# An antibody Fv against a DUF424 domain-containing protein

An arginine on a loop stands out in this largely hydrophobic site on a DUF424 domain-containing protein from Euryarchaeota. The site also offers helical phenylalanines and a strand edge open to backbone hydrogen bonds.

Target sequence: MEEMRDTMYLKVHRIRGEVMVAVCDSELLGKTFDEGALSLTVEEAFFGEEVATVREVAEALAGASIANMVGEKAVACGIETKCIDGRNILKIDGVPTAQMVRM

Starting Fv: VH: QVQLQESGAGLVKPSETLSLTCGVAGGSIELGYSSWIRQPPGKGLEWIGEISYNGLITYNPSLKSRVTISVDTSKSQFSLKLSSVTAADTAVYYCARTDEYRPSKRYFAYWGQGTLVTVSS VL: DIQMTQSPSILSASVGDRVTITCRASQSISNNLAWYQQKPGKAPTLVIYDASSLQSGVPSRFSGTESGTEFTLTISSLQPDDFATYYCQQYYSYPLTFGQGTKLEIK

The two are predicted to dock like this:
Amino acid sequence: MEEMRDTMYLKVHRIRGEVMVAVCDSELLGKTFDEGALSLTVEEAFFGEEVATVREVAEALAGASIANMVGEKAVACGIETKCIDGRNILKIDGVPTAQMVRM
Amino acid sequence: QVQLQESGAGLVKPSETLSLTCGVAGGSIELGYSSWIRQPPGKGLEWIGEISYNGLITYNPSLKSRVTISVDTSKSQFSLKLSSVTAADTAVYYCARTDEYRPSKRYFAYWGQGTLVTVSS
Amino acid sequence: DIQMTQSPSILSASVGDRVTITCRASQSISNNLAWYQQKPGKAPTLVIYDASSLQSGVPSRFSGTESGTEFTLTISSLQPDDFATYYCQQYYSYPLTFGQGTKLEIK
């Protein structure tokens, strides 16, 4: 069993020398969440289908120039690695999401 | 250099759906924020909404019930659909993008040339 | 919603004049203000960002200042190419909003 009870998807994008990390809770992939003027779709092309452990997610977040986290587990990883803090979290239809940009 | 090009039908019947696509060349759709902005003939600019590369969309609340914005990162394109159009939706429609080197700042460094969409019977 | 009010609506001026266009925000927006120039039949082009920073390629006769919620675009010596409509835009909060425009005409 991995370090966490549930799985996450992790995809690393390399764009013009920047490292962009996309991570989401596995059950959220492909879903759309709407609240007020906000809409979020957790796209397979962006978040991928590659399962990752908490350790792998933490390592990827540490090396990222840009990070996108969707779901409670993904956002918790971002907080634990100090990639984000609570002020950077937006909730859409009860789903926490966060972005970090170090550029 | 980043270049933007709107495409889509220039004439739409009332009650139907306006549909536009913006192609992005010379840049990366993943590094900035993309917006649709419209301008009725002889009038000012109205922001319709923006899309982030992670799939987060923010709409103008005044249009939220009728607007859908989407992105296809594999094609470097983003799109606008506006449903239930009336004559009031006649405007030049622009796609625009933020500065790739300052993505958190929502000023528009890059604009398409604009396309007139006329809503007429 | 943050309202951006421009003044004047129309400004008549001659080549060589110093002109000033004002934009007032309905609340504090820090320096989150941009100015755009738009010529007839063309898309807007960015002139100033962050209230006072000149976009690359824009002539140095353009400048921007802020005081509280009041923002000013100044053209120090008006050229024929500067006759256009000017818009301010705030990016402090959603929805993103523009001023109604100031048309700068030849006198």

Every structure and every shift in binding described here is a computed prediction, untested by experiment. HC and LC mark the antibody's heavy and light chains, numbered sequentially rather than by an antibody scheme, and residues without either label belong to the target.

At the start, CDR-H2 follows the strand edge, with HC Gly55, HC Ile57 and HC Tyr59 bonding backbone to backbone with Thr41, Ser39 and Ala37. CDR-H1 rests against Ile15 and Met20, while HC Glu100 in CDR-H3 forms a salt bridge with the arginine, Arg16.

## Around Phe46, Arg16 and Ile15

Round 1 makes the substitution HC Y53A, and predicted affinity increases greatly. The CDR-H2 tyrosine lies against Met20 and Phe46, whereas alanine touches only Phe46. In the framework, HC Lys64 gains a hydrogen bond to the Gly36 backbone. The rigid ring may keep the loop from seating comfortably. The alanine is carried forward.

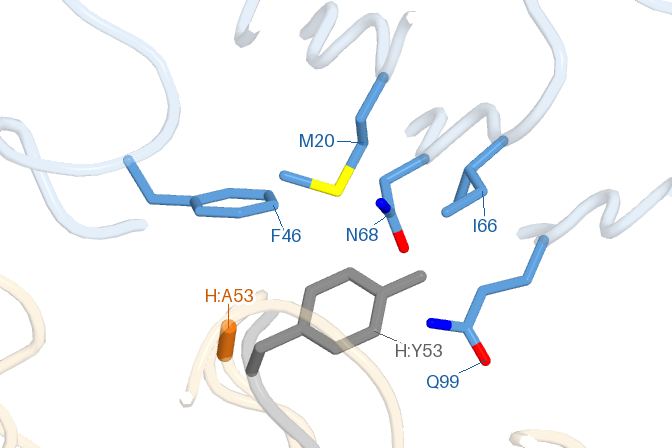
HC Y53A near Met20 and Phe46, with the old side chain gray, the new one orange and target residues blue. Here and below, any dashes link polar atoms that lie close in one sampled model; a bond that most other predictions lack is treated as absent in the text.

Round 2 tries HC Y101F, and the modelled interface is about as good as before. This CDR-H3 tyrosine leans on Arg16 and hydrogen-bonds to it, while phenylalanine, lacking the hydroxyl, merely grazes Met103. Those Arg16 contacts apparently add little. The best design so far keeps its tyrosine.

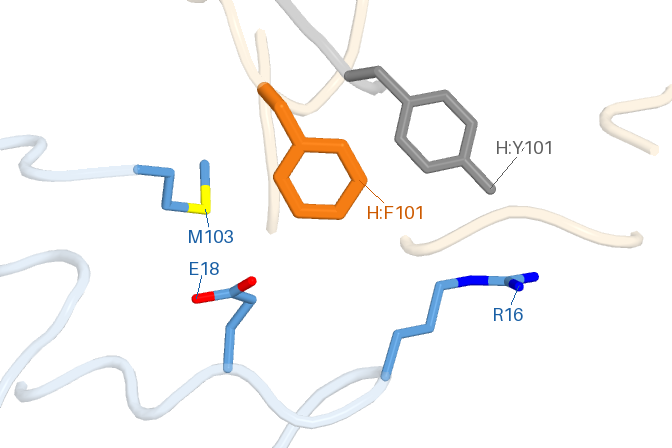
HC Y101F with Arg16, Glu18 and Met103.

With HC L31V in round 3, predicted affinity decreases sharply. Both side chains touch Ile15, but other contacts shift. The hydrogen bonds from HC Tyr33 to Gln99 and from HC Lys64 to Gly36 disappear, as does the packing of HC Tyr101 against Arg16. HC Thr73 gains hydrogen bonds to Glu43, but HC Asp72 now sits near that like charge. The shorter valine may reach Ile15 only by repositioning the antibody. Leucine stays.

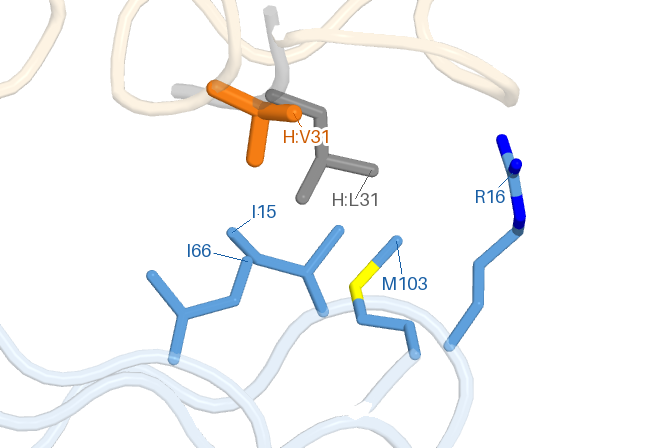
HC L31V with Ile15, Arg16 and Ile66.

## CDR-L3 and the Ala37 loop

Round 4 introduces LC Y94H, and the modelled interface improves. Neither residue at this CDR-L3 position makes steady contact with the target, and the only change elsewhere is loss of the hydrogen bond between HC Lys64 and Gly36. The contacts do not explain the gain. Histidine joins the best design so far.

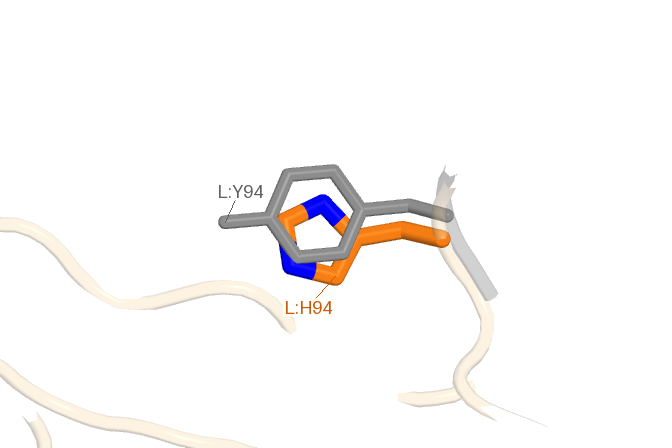
LC Y94H, with no target residue close enough to draw.

In round 5, HC Y59I makes the modelled interface deteriorate badly. Isoleucine retains tyrosine's backbone hydrogen bond with Ala37, so the contacts offer no explanation. The aromatic ring may support the antibody's own structure, and it is kept.

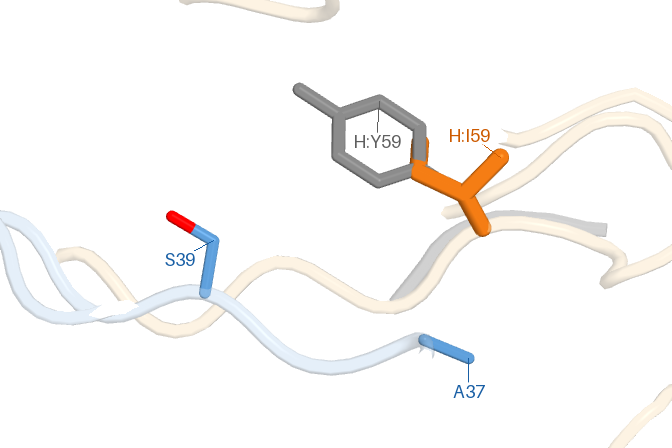
HC Y59I beside Ala37 and Ser39.

## From Asn68 to the CDR-H3 contacts

Round 6 tests HC N54W, and predicted affinity decreases. Asparagine nestles against Phe46 and Asn68 and hydrogen-bonds to the latter. Tryptophan touches both and reaches Phe47 and Gln99 too, but forfeits the bond. A compact amide seems to suit this partly polar spot better than a broad ring, so asparagine remains.

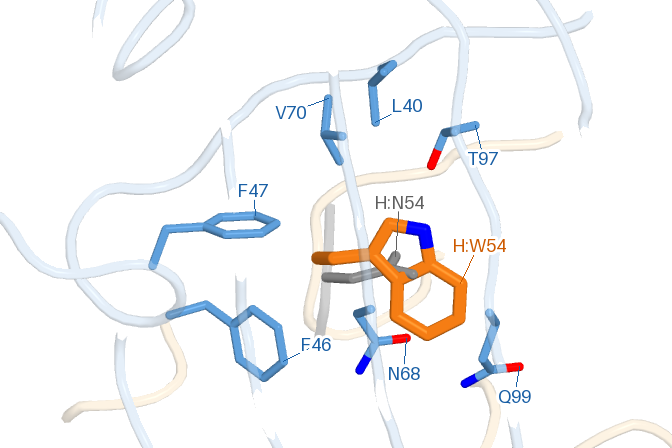
HC N54W among Phe46, Phe47, Asn68 and Gln99.

HC N54L follows in round 7, with a large decrease in predicted affinity. Leucine contacts Phe46, Phe47 and Asn68, but its side chain cannot hydrogen-bond. Since it is close to asparagine in size, lost polarity is a likelier cause than bulk. The substitution is dropped.

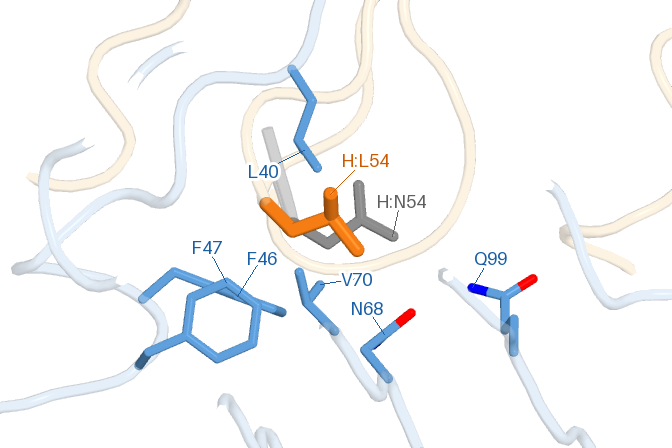
HC N54L among Phe46, Phe47 and Asn68.

Round 8 brings HC S104D, and predicted affinity increases. The CDR-H3 serine has no lasting target contact, while aspartate rests against Val101. The added contact may help, although no salt bridge appears and the role of the charge is unclear. Aspartate is carried forward alongside HC Ala53 and LC His94.

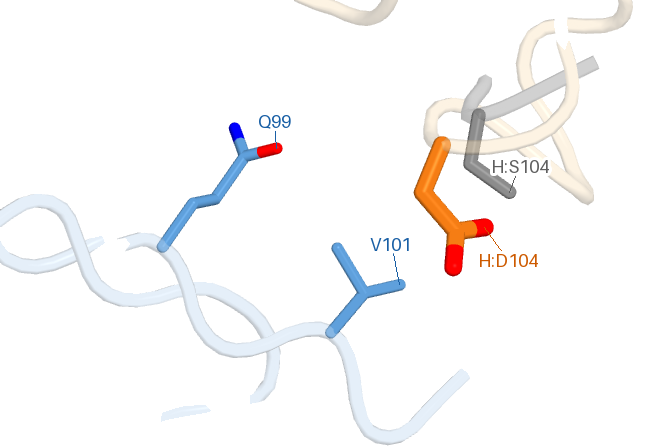
HC S104D near Gln99 and Val101.

With HC Y101K in round 9, predicted affinity is essentially unchanged. Like phenylalanine earlier, lysine gives up the Arg16 contacts and only brushes Met103, suggesting that neither the hydroxyl nor the ring is essential. The best design so far stays as it is.

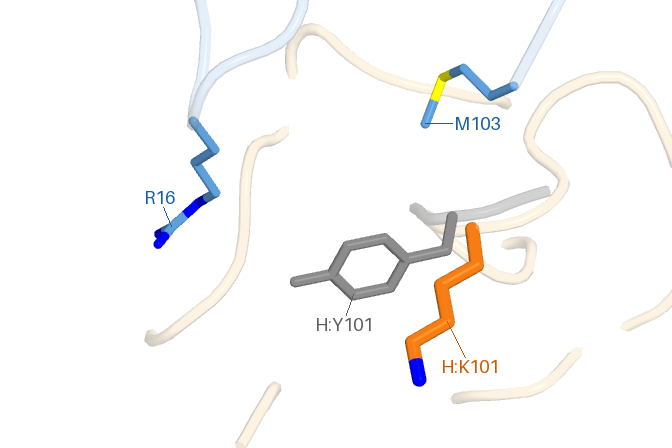
HC Y101K with Arg16 and Met103.

## CDR-H2 and its neighbouring loops

Round 10 makes HC L56Y, and the modelled interface deteriorates severely. Leucine sits against Leu90, whereas tyrosine meets Leu40, Ile92 and Thr97, hydrogen-bonding to the last. Elsewhere, the HC Gly26 backbone bonds to Arg16 and HC Thr58 reaches Ala37, while HC Tyr101 stops packing against Arg16. The longer, polar-tipped ring probably fits this hydrophobic patch poorly despite its new contacts. Leucine is retained.

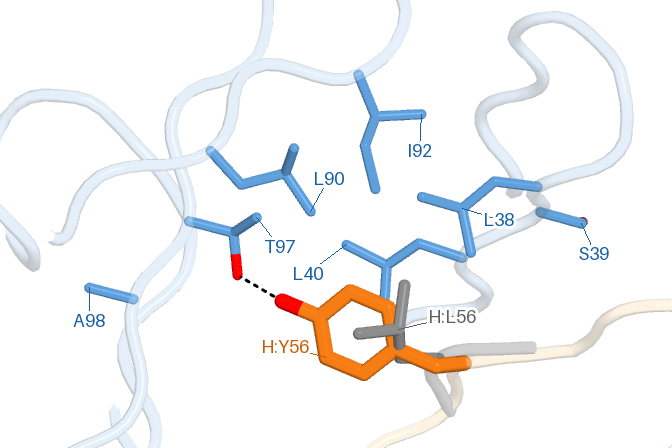
HC L56Y among Leu40, Leu90, Ile92 and Thr97.

Round 11 applies HC N54L to the design now carrying HC Asp104, and predicted affinity again decreases steeply. Leucine adds Phe47 and loses the Asn68 hydrogen bond, as before. An extra contact between HC Leu56 and Leu40 does not compensate, and asparagine stays.

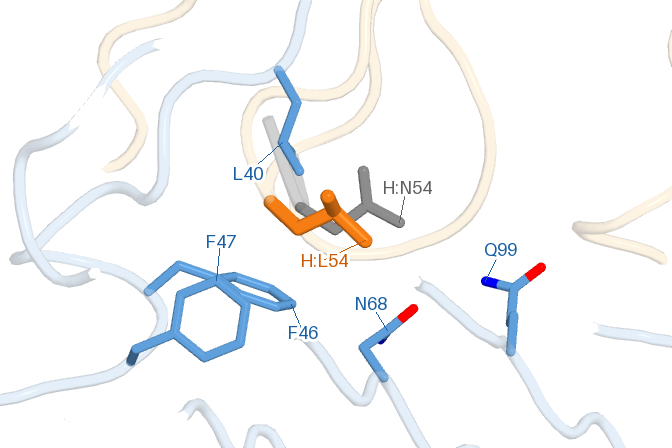
HC N54L with Leu40, Phe46, Phe47 and Asn68.

In round 12, HC E30D leaves predicted affinity about level. The shorter acid in CDR-H1 still touches Ile15, and HC Leu56 picks up Leu40. Either length appears adequate, and glutamate is kept.

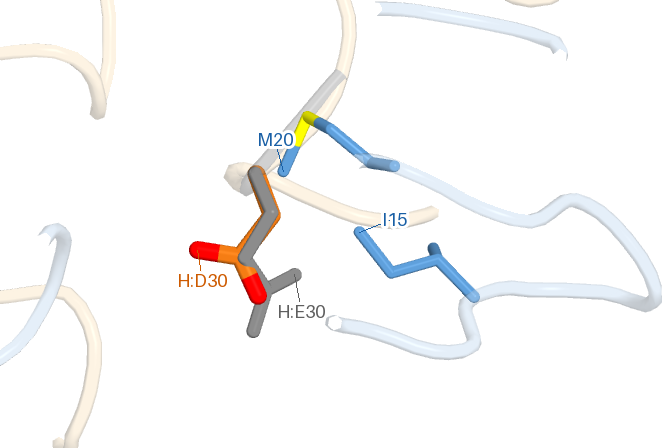
HC E30D beside Ile15 and Met20.

Round 13 tries HC I57F, and the modelled interface deteriorates. Phenylalanine preserves the backbone bond with Ser39 and adds packing there, but HC Thr58 leaves Leu38 and HC Tyr59 loses its bond with Ala37. HC Leu31 moves from Ile15 to Ile66, while HC Glu30 gains Met20 and HC Leu56 gains Leu40. The ring may loosen one end of the strand pairing, and it is not adopted.

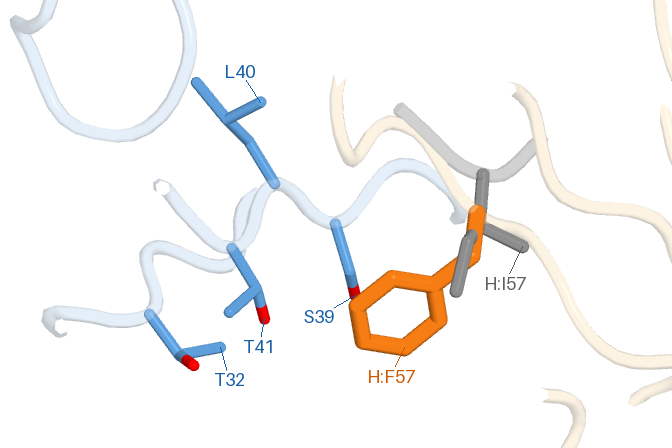
HC I57F along Ser39, Leu40 and Thr41.

With HC P103L in round 14, predicted affinity decreases. Proline lies against Val101 and Met103, and leucine keeps both while adding Ile66. As no contact is lost, proline's value may lie in holding CDR-H3 in shape. It remains in place.

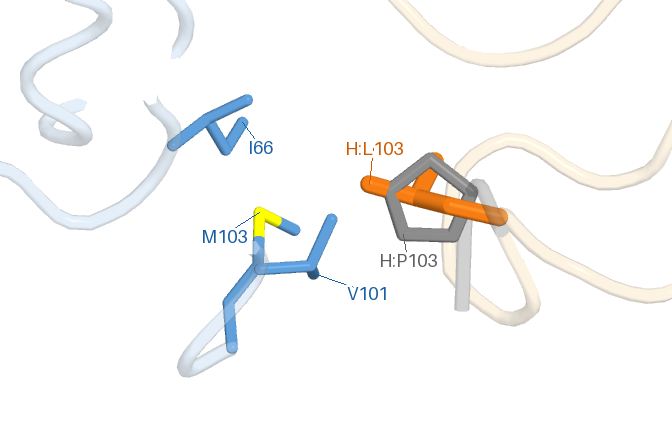
HC P103L with Ile66, Val101 and Met103.

Round 15 tests HC I57S, which makes the modelled interface deteriorate. The Ser39 backbone bond survives, and HC Glu30 and HC Leu56 again gain Met20 and Leu40, but HC Pro103 loses Met103. Both a larger and a smaller residue fall short here, perhaps because beta-branched isoleucine favors an extended backbone. Isoleucine stays.

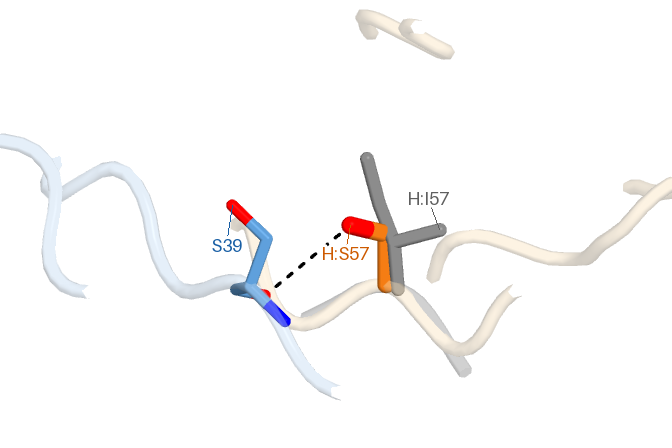
HC I57S beside Ser39.

HC G55P comes in round 16, and predicted affinity hardly moves. Proline keeps glycine's backbone bond with Thr41 and adds packing against Thr41 and Glu43. Meanwhile HC Asn54 trades Asn68, hydrogen bond included, for Phe47, and HC Leu56 trades Leu90 for Leu40. Gains and losses may cancel, which suggests that the Asn68 bond is not indispensable in every setting. Glycine is retained.

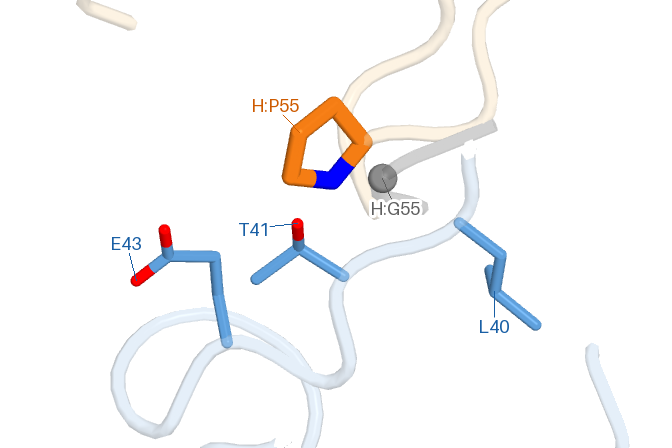
HC G55P with Leu40, Thr41 and Glu43.

Round 17 introduces HC A53R, and the modelled interface holds steady. Arginine keeps the Phe46 contact and forms a salt bridge with Glu43, while HC Tyr33 bonds to Gln99. The cost of ordering and desolvating arginine may offset these gains. Its tolerance also suggests that tyrosine's drawback here is shape rather than size alone. Alanine stays.

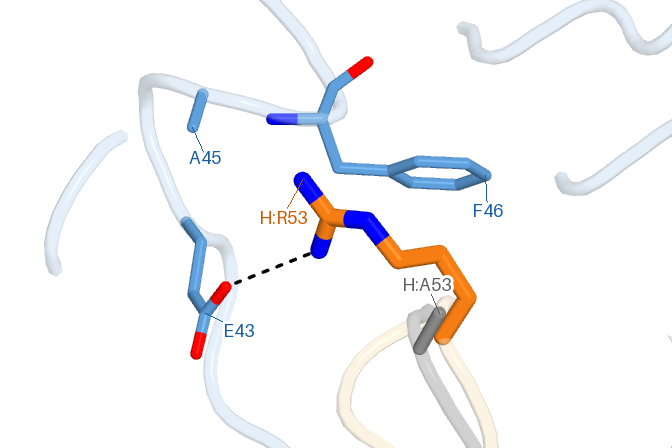
HC A53R near Glu43, Ala45 and Phe46.

In round 18, HC L56S brings a large decrease in predicted affinity. Leucine rests on Leu90, but the serine variant cannot be placed reliably on the target, so its contacts are unknown. A small polar side chain plausibly leaves the hydrophobic patch unfilled. The substitution is set aside.

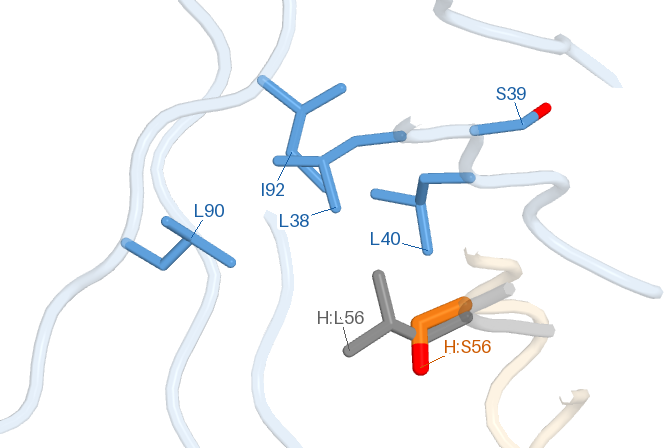
HC L56S with Leu38, Leu40, Leu90 and Ile92.

## The whole interface

The best design overall combines HC Y53A, LC Y94H and HC S104D. Its predicted affinity is far higher than that of the start, and its interface is modelled with confidence.

Final Fv: VH: QVQLQESGAGLVKPSETLSLTCGVAGGSIELGYSSWIRQPPGKGLEWIGEISANGLITYNPSLKSRVTISVDTSKSQFSLKLSSVTAADTAVYYCARTDEYRPDKRYFAYWGQGTLVTVSS VL: DIQMTQSPSILSASVGDRVTITCRASQSISNNLAWYQQKPGKAPTLVIYDASSLQSGVPSRFSGTESGTEFTLTISSLQPDDFATYYCQQYYSHPLTFGQGTKLEIK

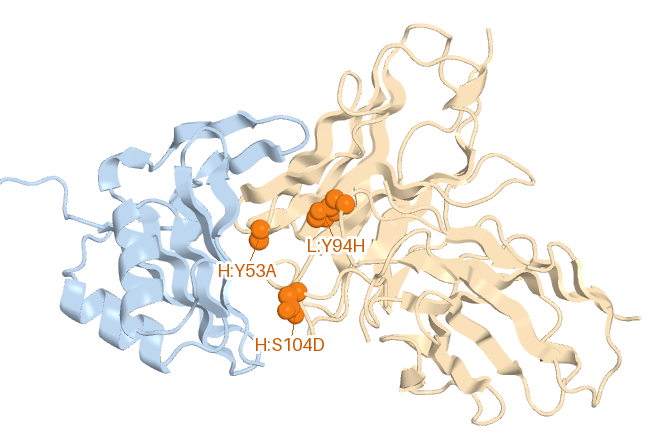
The final complex, with the target pale blue, the binder pale orange and side chains that differ from the start as orange spheres.

The predictions favor a binder whose CDR-H2 backbone pairs with Ala37, Ser39 and Thr41. That loop does best with a small polar amide at HC 54 facing Asn68, a medium aliphatic leucine at HC 56 near Leu90, isoleucine at HC 57 and tyrosine at HC 59. Beside Phe46, HC 53 takes alanine or flexible arginine. Elsewhere, HC Leu31 covers Ile15, HC Glu100 pairs with Arg16, and HC Pro103 and HC Asp104 meet Val101. Histidine is preferred at LC 94 for reasons that remain unclear, while HC 30, HC 55 and HC 101 tolerate the substitutions tried.

The predictions argue against tyrosine at HC 53, hydrophobic replacements at HC 54, bulky aromatic or small polar residues at HC 56, shortening HC Leu31 and exchanging HC Pro103 for leucine. On this surface, additional contacts alone are a poor guide to predicted affinity.